# Nanobody substitutions against a bacterial RidA family protein

Target, a bacterial RidA family protein: MLHYSQAVRIGDRVEISGQGGWNDDLVVAADLEDEIAQAFRNVERILSTAGASWANVVHVNSYHVGGFPPVVNETMAALFRRYMPDHAPIWTQIGVDALGLPEMRIEIRVTAIVR

Starting nanobody, numbered sequentially rather than by an antibody scheme: QGQLVESGGGLVQPGGSLRLSCADAGSILSAKIYAWYRQAPGKERELVARIFIGGSTYYADFVKGRFTISRDNAKSTLYLQMNSLKPEDTAMYYCARMLNFGSMFRIYWGQGTRVTVSA

This is the structural model for those sequences.
Amino acid sequence: MLHYSQAVRIGDRVEISGQGGWNDDLVVAADLEDEIAQAFRNVERILSTAGASWANVVHVNSYHVGGFPPVVNETMAALFRRYMPDHAPIWTQIGVDALGLPEMRIEIRVTAIVR
Amino acid sequence: QGQLVESGGGLVQPGGSLRLSCADAGSILSAKIYAWYRQAPGKERELVARIFIGGSTYYADFVKGRFTISRDNAKSTLYLQMNSLKPEDTAMYYCARMLNFGSMFRIYWGQGTRVTVSA
């Protein structure tokens, strides 16, 4: 066992472990836009276990394999608008050599504030 | 946590068949997920097929029914039957045992077995 939590709540702050774009069968979609969209759904799922949602997200860290072709930021921005229509979080994105599965191209970690 | 040892690779003509084997010196039976990955020169490793503890399977789209993953628990062995081989199937093939812990993964890799498809 790795002895870690998917989410932790510290007062009003919620922090989550990074989420990839895998489905419940641990399959990562071949299409990058679909992988990114699934990562957003997985973030929503984990946030909800701690009483939060994307509406509470103030900080996004995203980790990418394969650099930043235009589709990456186009997809991220569209999903930010869909999930957070009334605010925008601060955002850091970083290119990395590898993620937890060889086929993963994105992992997303967020901080939320619940009042 | 045992050692994974692949075998069965080799040189084969287009349209031919190969059966890859992966012996797991540890227990293949406990809550483990197994997969075959491949890596062509200059490319990233890509998932070929996965078999879950309950027996359900997943195949990458490029497999298109040509490959079958299976396991023999009595022999602690994972198989990949590869039919209708194409030159683009040329790669190093790796057996993998995977543990999934929520959003974290631990993957144990074999040393690989080479498959070459050419006239």

All structures and outcomes here come from computational predictions of the interface, not from measurements.

## Design 1: L99D and F101Y

In the binder's CDR3, Leu99 has no consistent target contact, while Phe101 rests against target Met1 and Leu2 and makes a backbone hydrogen bond to Tyr4. The prediction is that L99D with F101Y may render the binder far less potent than the start, which remains the working design.

No reliable bound arrangement emerges. A charge at position 99 might disturb the loop's shape, but the two effects cannot be separated here.

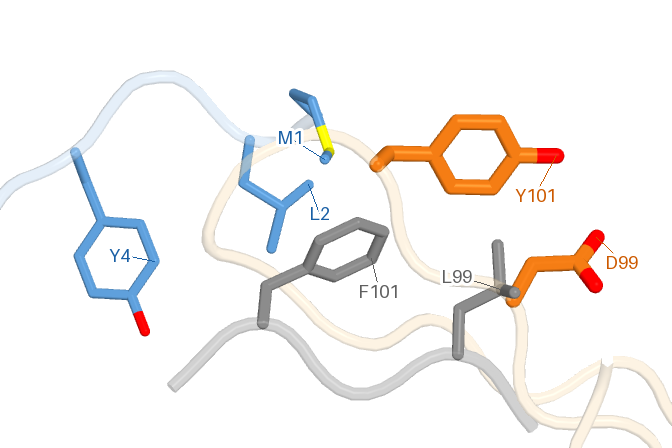
L99D and F101Y overlaid on the earlier pose near target Met1, Leu2 and Tyr4, with old side chains gray, new ones orange and target residues blue. Dashes in these pictures mark polar contacts in a single prediction; only those that persist from model to model count as bonds in the text.

## Design 2: G102D and F105Y

CDR3 Gly102 grazes target Tyr4, Gln6 and Trp22, and binder Phe105 nestles among target Trp22, Leu26, Gly100 and Leu101. After G102D and F105Y, the binder is expected to show a large loss in affinity relative to the working design.

The variant cannot be placed with confidence. Both substitutions bring polar groups toward largely hydrophobic surface, where shedding water is probably costly.

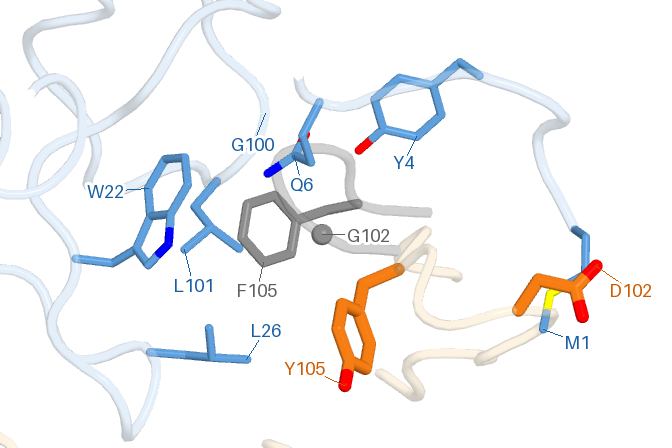
G102D and F105Y overlaid on the earlier pose, with target residues including Tyr4, Gln6, Trp22 and Leu26.

## Design 3: F52I and N100R

CDR2 Phe52 lies against target Asp25, and CDR3 Asn100 against target Leu26. The pair under evaluation is F52I with N100R, and the result is a far tighter predicted binder, which becomes the working design.

Ile52 only brushes Asp25, and Arg100 still leans on Leu26, so the contacts do not explain the gain. Arginine's longer chain may cover the leucine better, or its charge may suit this acidic neighborhood, but neither substitution can be credited alone.

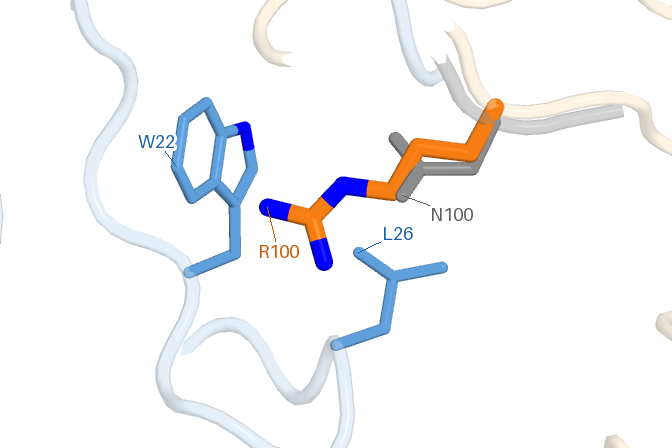
N100R beside target Trp22 and Leu26.

## Design 4: F105Y

This substitution adds a hydroxyl to binder Phe105, the ring surrounded by target Trp22, Leu26, Gly100 and Leu101. F105Y versus the working design: far weaker in the prediction.

No dependable pose results. The hydroxyl probably lacks room or a hydrogen-bonding partner in this nonpolar pocket, which could be enough to account for design 2 as well.

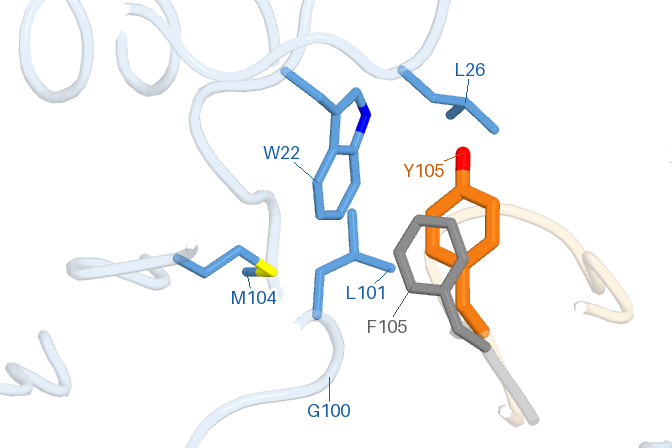
F105Y among target Trp22, Leu26, Gly100, Leu101 and Met104.

## Design 5: R100S and I107V

In CDR3, Arg100 touches target Leu26, and Ile107 sits against target Leu101 and Pro102. R100S with I107V leaves the nanobody a much weaker predicted binder than the working design.

Ser100 hardly reaches Leu26, and Val107 only skims target Gly100. Both side chains are shorter, so lost packing is the likely cause, though its division between them is unknown.

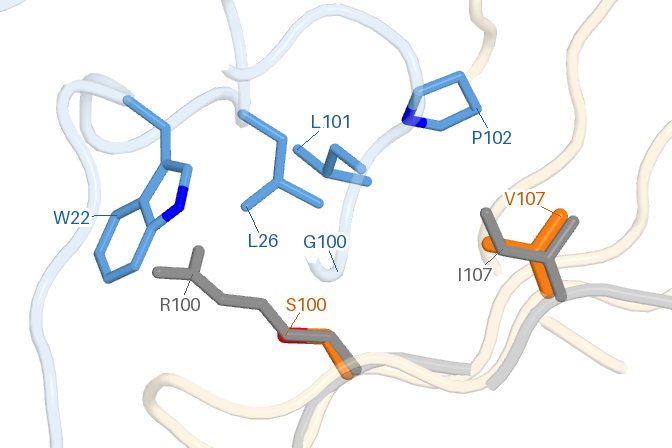
R100S and I107V with target Trp22, Leu26, Gly100, Leu101 and Pro102.

## Design 6: R50V and G102I

CDR2 Arg50 forms a salt bridge with target Glu103 and a hydrogen bond to the backbone of target Leu26. Binder Gly102 lightly touches target Tyr4 and Gln6. As modelled, R50V with G102I may make the binder far less potent than the working design.

Its placement becomes uncertain. Valine can supply neither of arginine's polar interactions, a plausible cause, although the branched Ile102 could also strain CDR3.

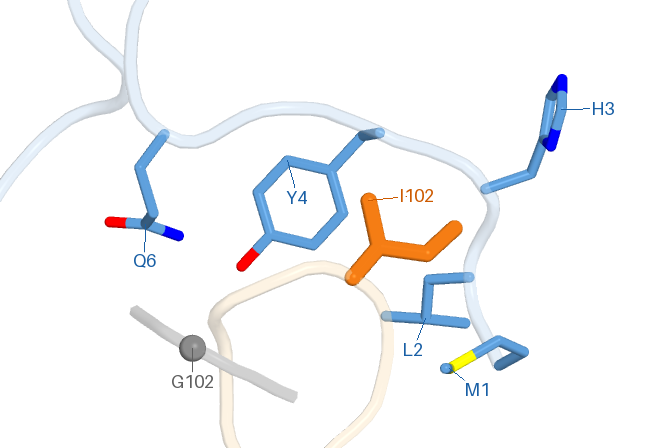
G102I overlaid on the earlier pose near target Met1, Leu2, His3, Tyr4 and Gln6.

## Design 7: G102M and M104I

Binder Gly102 has only glancing contact with target Tyr4 and Gln6. Binder Met104 lies against target Leu2 and Tyr4, with a backbone hydrogen bond to the latter. After G102M and M104I, the binder shows a computed gain in affinity over the working design, and both are carried forward.

Met102 now rests on Tyr4 and Gln6, while Ile104 keeps its predecessor's contacts. The added packing could help, or the β-branched isoleucine could steady an extended backbone alongside Tyr4.

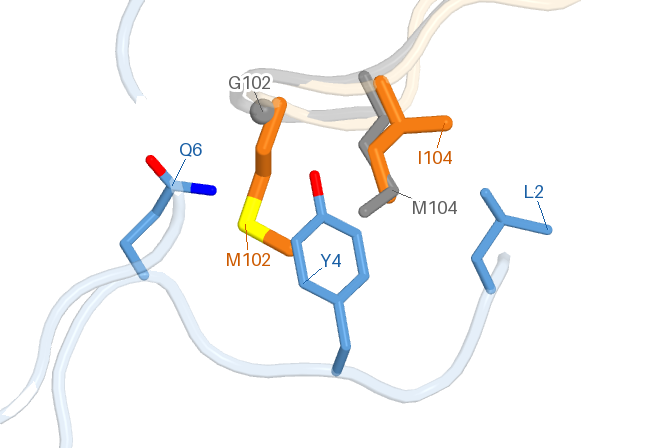
G102M and M104I against target Leu2, Tyr4 and Gln6.

## Design 8: I107W

Late in CDR3, Ile107 covers target Leu101 and Pro102. Here I107W is evaluated alone, and the outcome is a far looser predicted binder than the working design.

The model finds no convincing complex. Tryptophan is hydrophobic too, but its broad, rigid ring is probably too large for this spot.

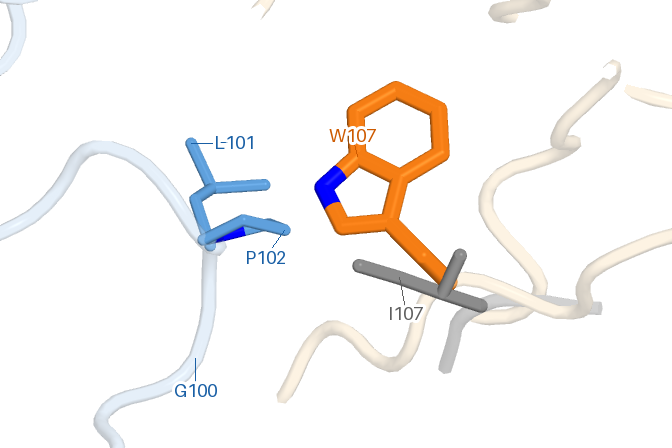
I107W overlaid on the earlier pose beside target Gly100, Leu101 and Pro102.

## Design 9: F101Y

Binder Phe101 contacts target Met1 and Leu2 and has a backbone hydrogen bond to Tyr4. F101Y versus the working design: about equivalent in predicted affinity, so phenylalanine stays.

Tyr101 preserves all these interactions, perhaps with its hydroxyl toward solvent. That tolerance makes L99D the likelier cause of the loss in design 1, although the background differs.

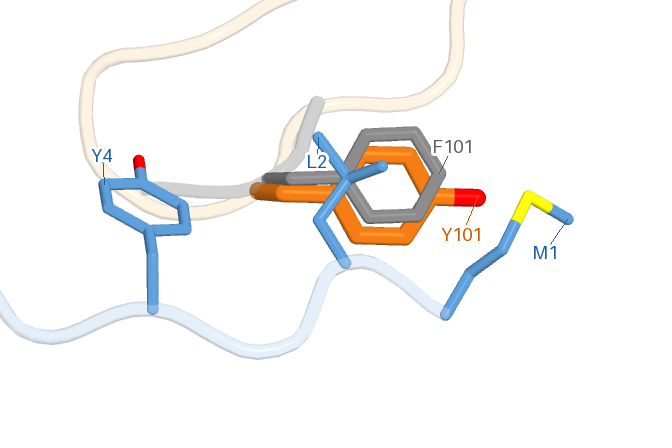
F101Y beside target Met1, Leu2 and Tyr4.

## Design 10: Y58V and I104V

CDR2 Tyr58 leans on target Val27, while CDR3 Ile104 meets target Leu2 and Tyr4. Y58V with I104V leaves the nanobody, by prediction, a far weaker binder than the working design.

Both valines keep the same partners, and the backbone hydrogen bond from position 104 to Tyr4 survives, so the contacts offer no clear explanation. The smaller side chains may simply bury less surface.

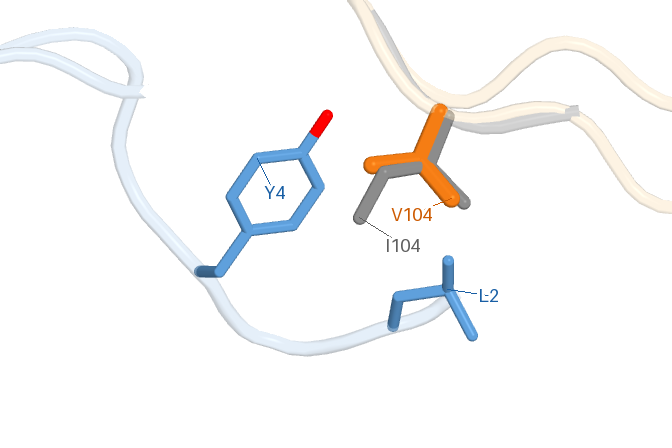
I104V against target Leu2 and Tyr4.

## Design 11: I33V and F101Y

CDR1 Ile33 touches target Leu26, and CDR3 Phe101 engages target Met1, Leu2 and Tyr4. The computation suggests that I33V with F101Y may render the binder much less potent than the working design.

No trustworthy pose remains. Because F101Y alone is neutral on this same background, I33V is the likely cause, perhaps because removing a methyl group loosens the packing around Leu26.

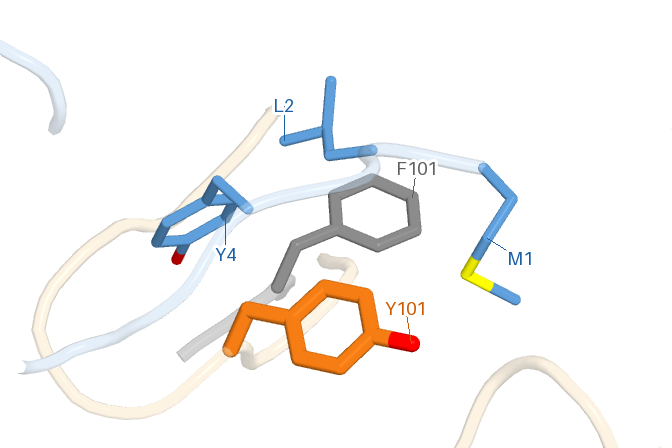
F101Y with target Met1, Leu2 and Tyr4.

## Design 12: M98I

Met98, at the base of CDR3, sits against target Leu101. After M98I, the binder is expected to gain affinity over the working design, and the substitution is kept.

Ile98 touches the same leucine, so no new partner accounts for the gain. Isoleucine is less flexible than methionine and may fit more snugly or give up less freedom on binding.

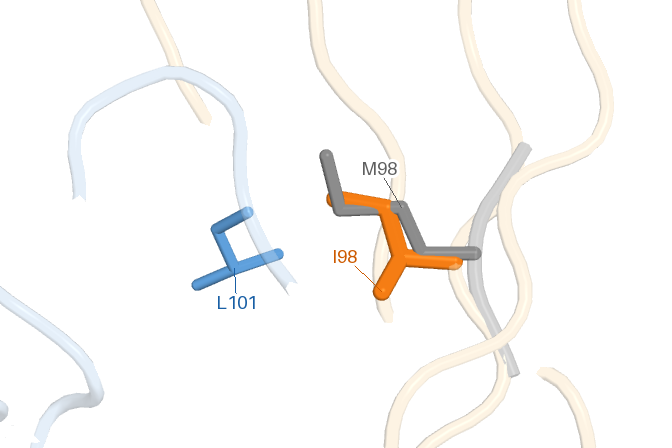
M98I next to target Leu101.

## Design 13: R50V and Y58G

In CDR2, Arg50 pairs with target Glu103, lies against target Leu26 and hydrogen-bonds to its backbone, while Tyr58 covers target Val27. It is R50V with Y58G under evaluation, and the modelled binding is far looser than that of the working design.

The binding geometry is left unresolved. Losing a polar anchor and an aromatic contact together probably removes most of CDR2's hold.

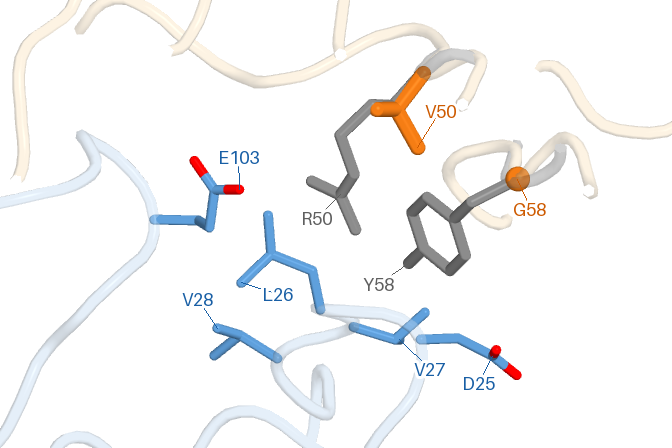
R50V and Y58G overlaid on the earlier pose near target Asp25, Leu26, Val27, Val28 and Glu103.

## Design 14: R50L and S103L

Binder Arg50 bridges target Leu26 and Glu103. CDR3 Ser103 touches target Trp22 and hydrogen-bonds to target Tyr4, Gln6 and the backbone of Gly18. R50L with S103L versus the working design: far weaker, as computed.

The nanobody has no well-defined position on the target. Leucine cannot replace either side chain's hydrogen bonds and may crowd the serine's niche, so either substitution could be responsible.

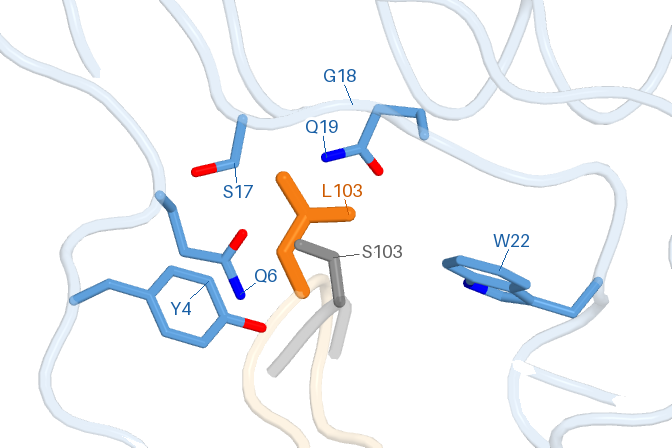
S103L among target Tyr4, Gln6, Ser17, Gly18, Gln19 and Trp22.

## Design 15: F101Y and M102G

Binder Phe101 rests on target Met1 and Leu2, and binder Met102 on target Tyr4 and Gln6. F101Y with M102G leaves the nanobody a roughly equally good predicted binder, and the working design is unchanged.

Tyr101 retains the packing and the backbone hydrogen bond to Tyr4, whereas Gly102 scarcely reaches Tyr4 and Gln6. Methionine's extra contact therefore seems dispensable, which points indirectly to M104I as the useful part of design 7.

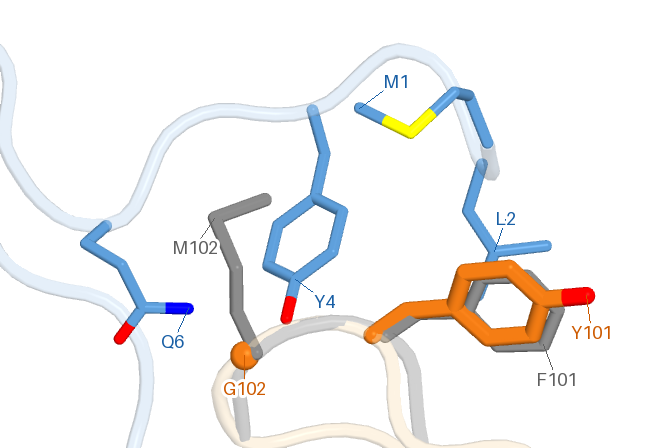
F101Y and M102G with target Met1, Leu2, Tyr4 and Gln6.

## Design 16: R100L and F105I

Binder Arg100 and Phe105 both touch target Leu26, and Phe105 also meets target Trp22, Gly100 and Leu101. R100L with F105I may leave the binder far less potent than the working design, according to the prediction.

No credible pose is obtained. Isoleucine may fail to fill a pocket suited to a flat ring, and leucine lacks arginine's reach and charge, but neither is tested alone.

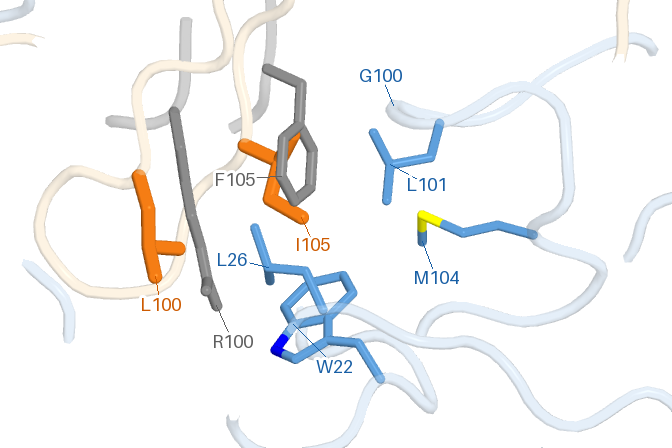
R100L and F105I among target Trp22, Leu26, Gly100, Leu101 and Met104.

## What the predictions favor

The best overall is design 12, which carries F52I, M98I, N100R, G102M and M104I. It has a confidently modelled interface and is predicted to bind far more strongly than the start.

Final sequence: QGQLVESGGGLVQPGGSLRLSCADAGSILSAKIYAWYRQAPGKERELVARIIIGGSTYYADFVKGRFTISRDNAKSTLYLQMNSLKPEDTAMYYCARILRFMSIFRIYWGQGTRVTVSA

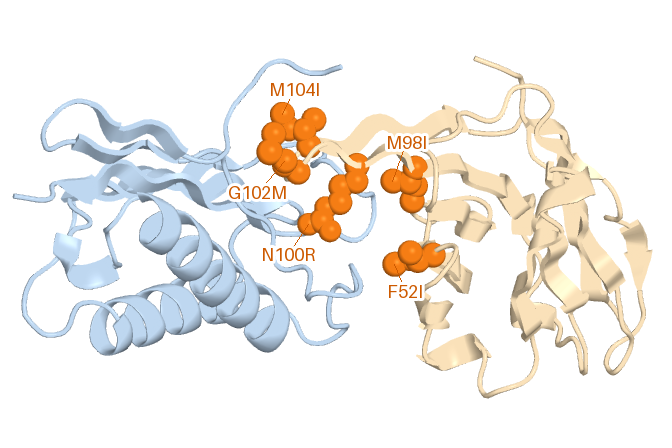
The whole final complex, with the target pale blue, the binder pale orange and side chains that differ from the start as orange spheres.

CDR3 carries most of the interface with this loop-built site. The predictions favor keeping the backbone hydrogen bonds from binder positions 101, 103 and 104 to target Tyr4, with a small, polar serine at 103 and phenylalanine at 105. Isoleucine suits binder positions 33, 98, 104 and 107, each against a target leucine. Position 101 accepts phenylalanine or tyrosine, and 102 appears to accept methionine or glycine.

Around that core, the favored binder keeps Arg50 paired with target Glu103, Tyr58 on target Val27, and Arg100 together with Ile52. Its framework residues Tyr37, Leu47 and Trp109 meet the target's Pro102–Glu103 stretch, though none is varied here.

The clearest things to avoid are tyrosine at binder position 105 and tryptophan at 107. Paired substitutions also argue, less directly, against aspartate at 99, hydrophobic replacements for Arg50 or Ser103, and smaller side chains at 33, 58, 100, 104, 105 and 107.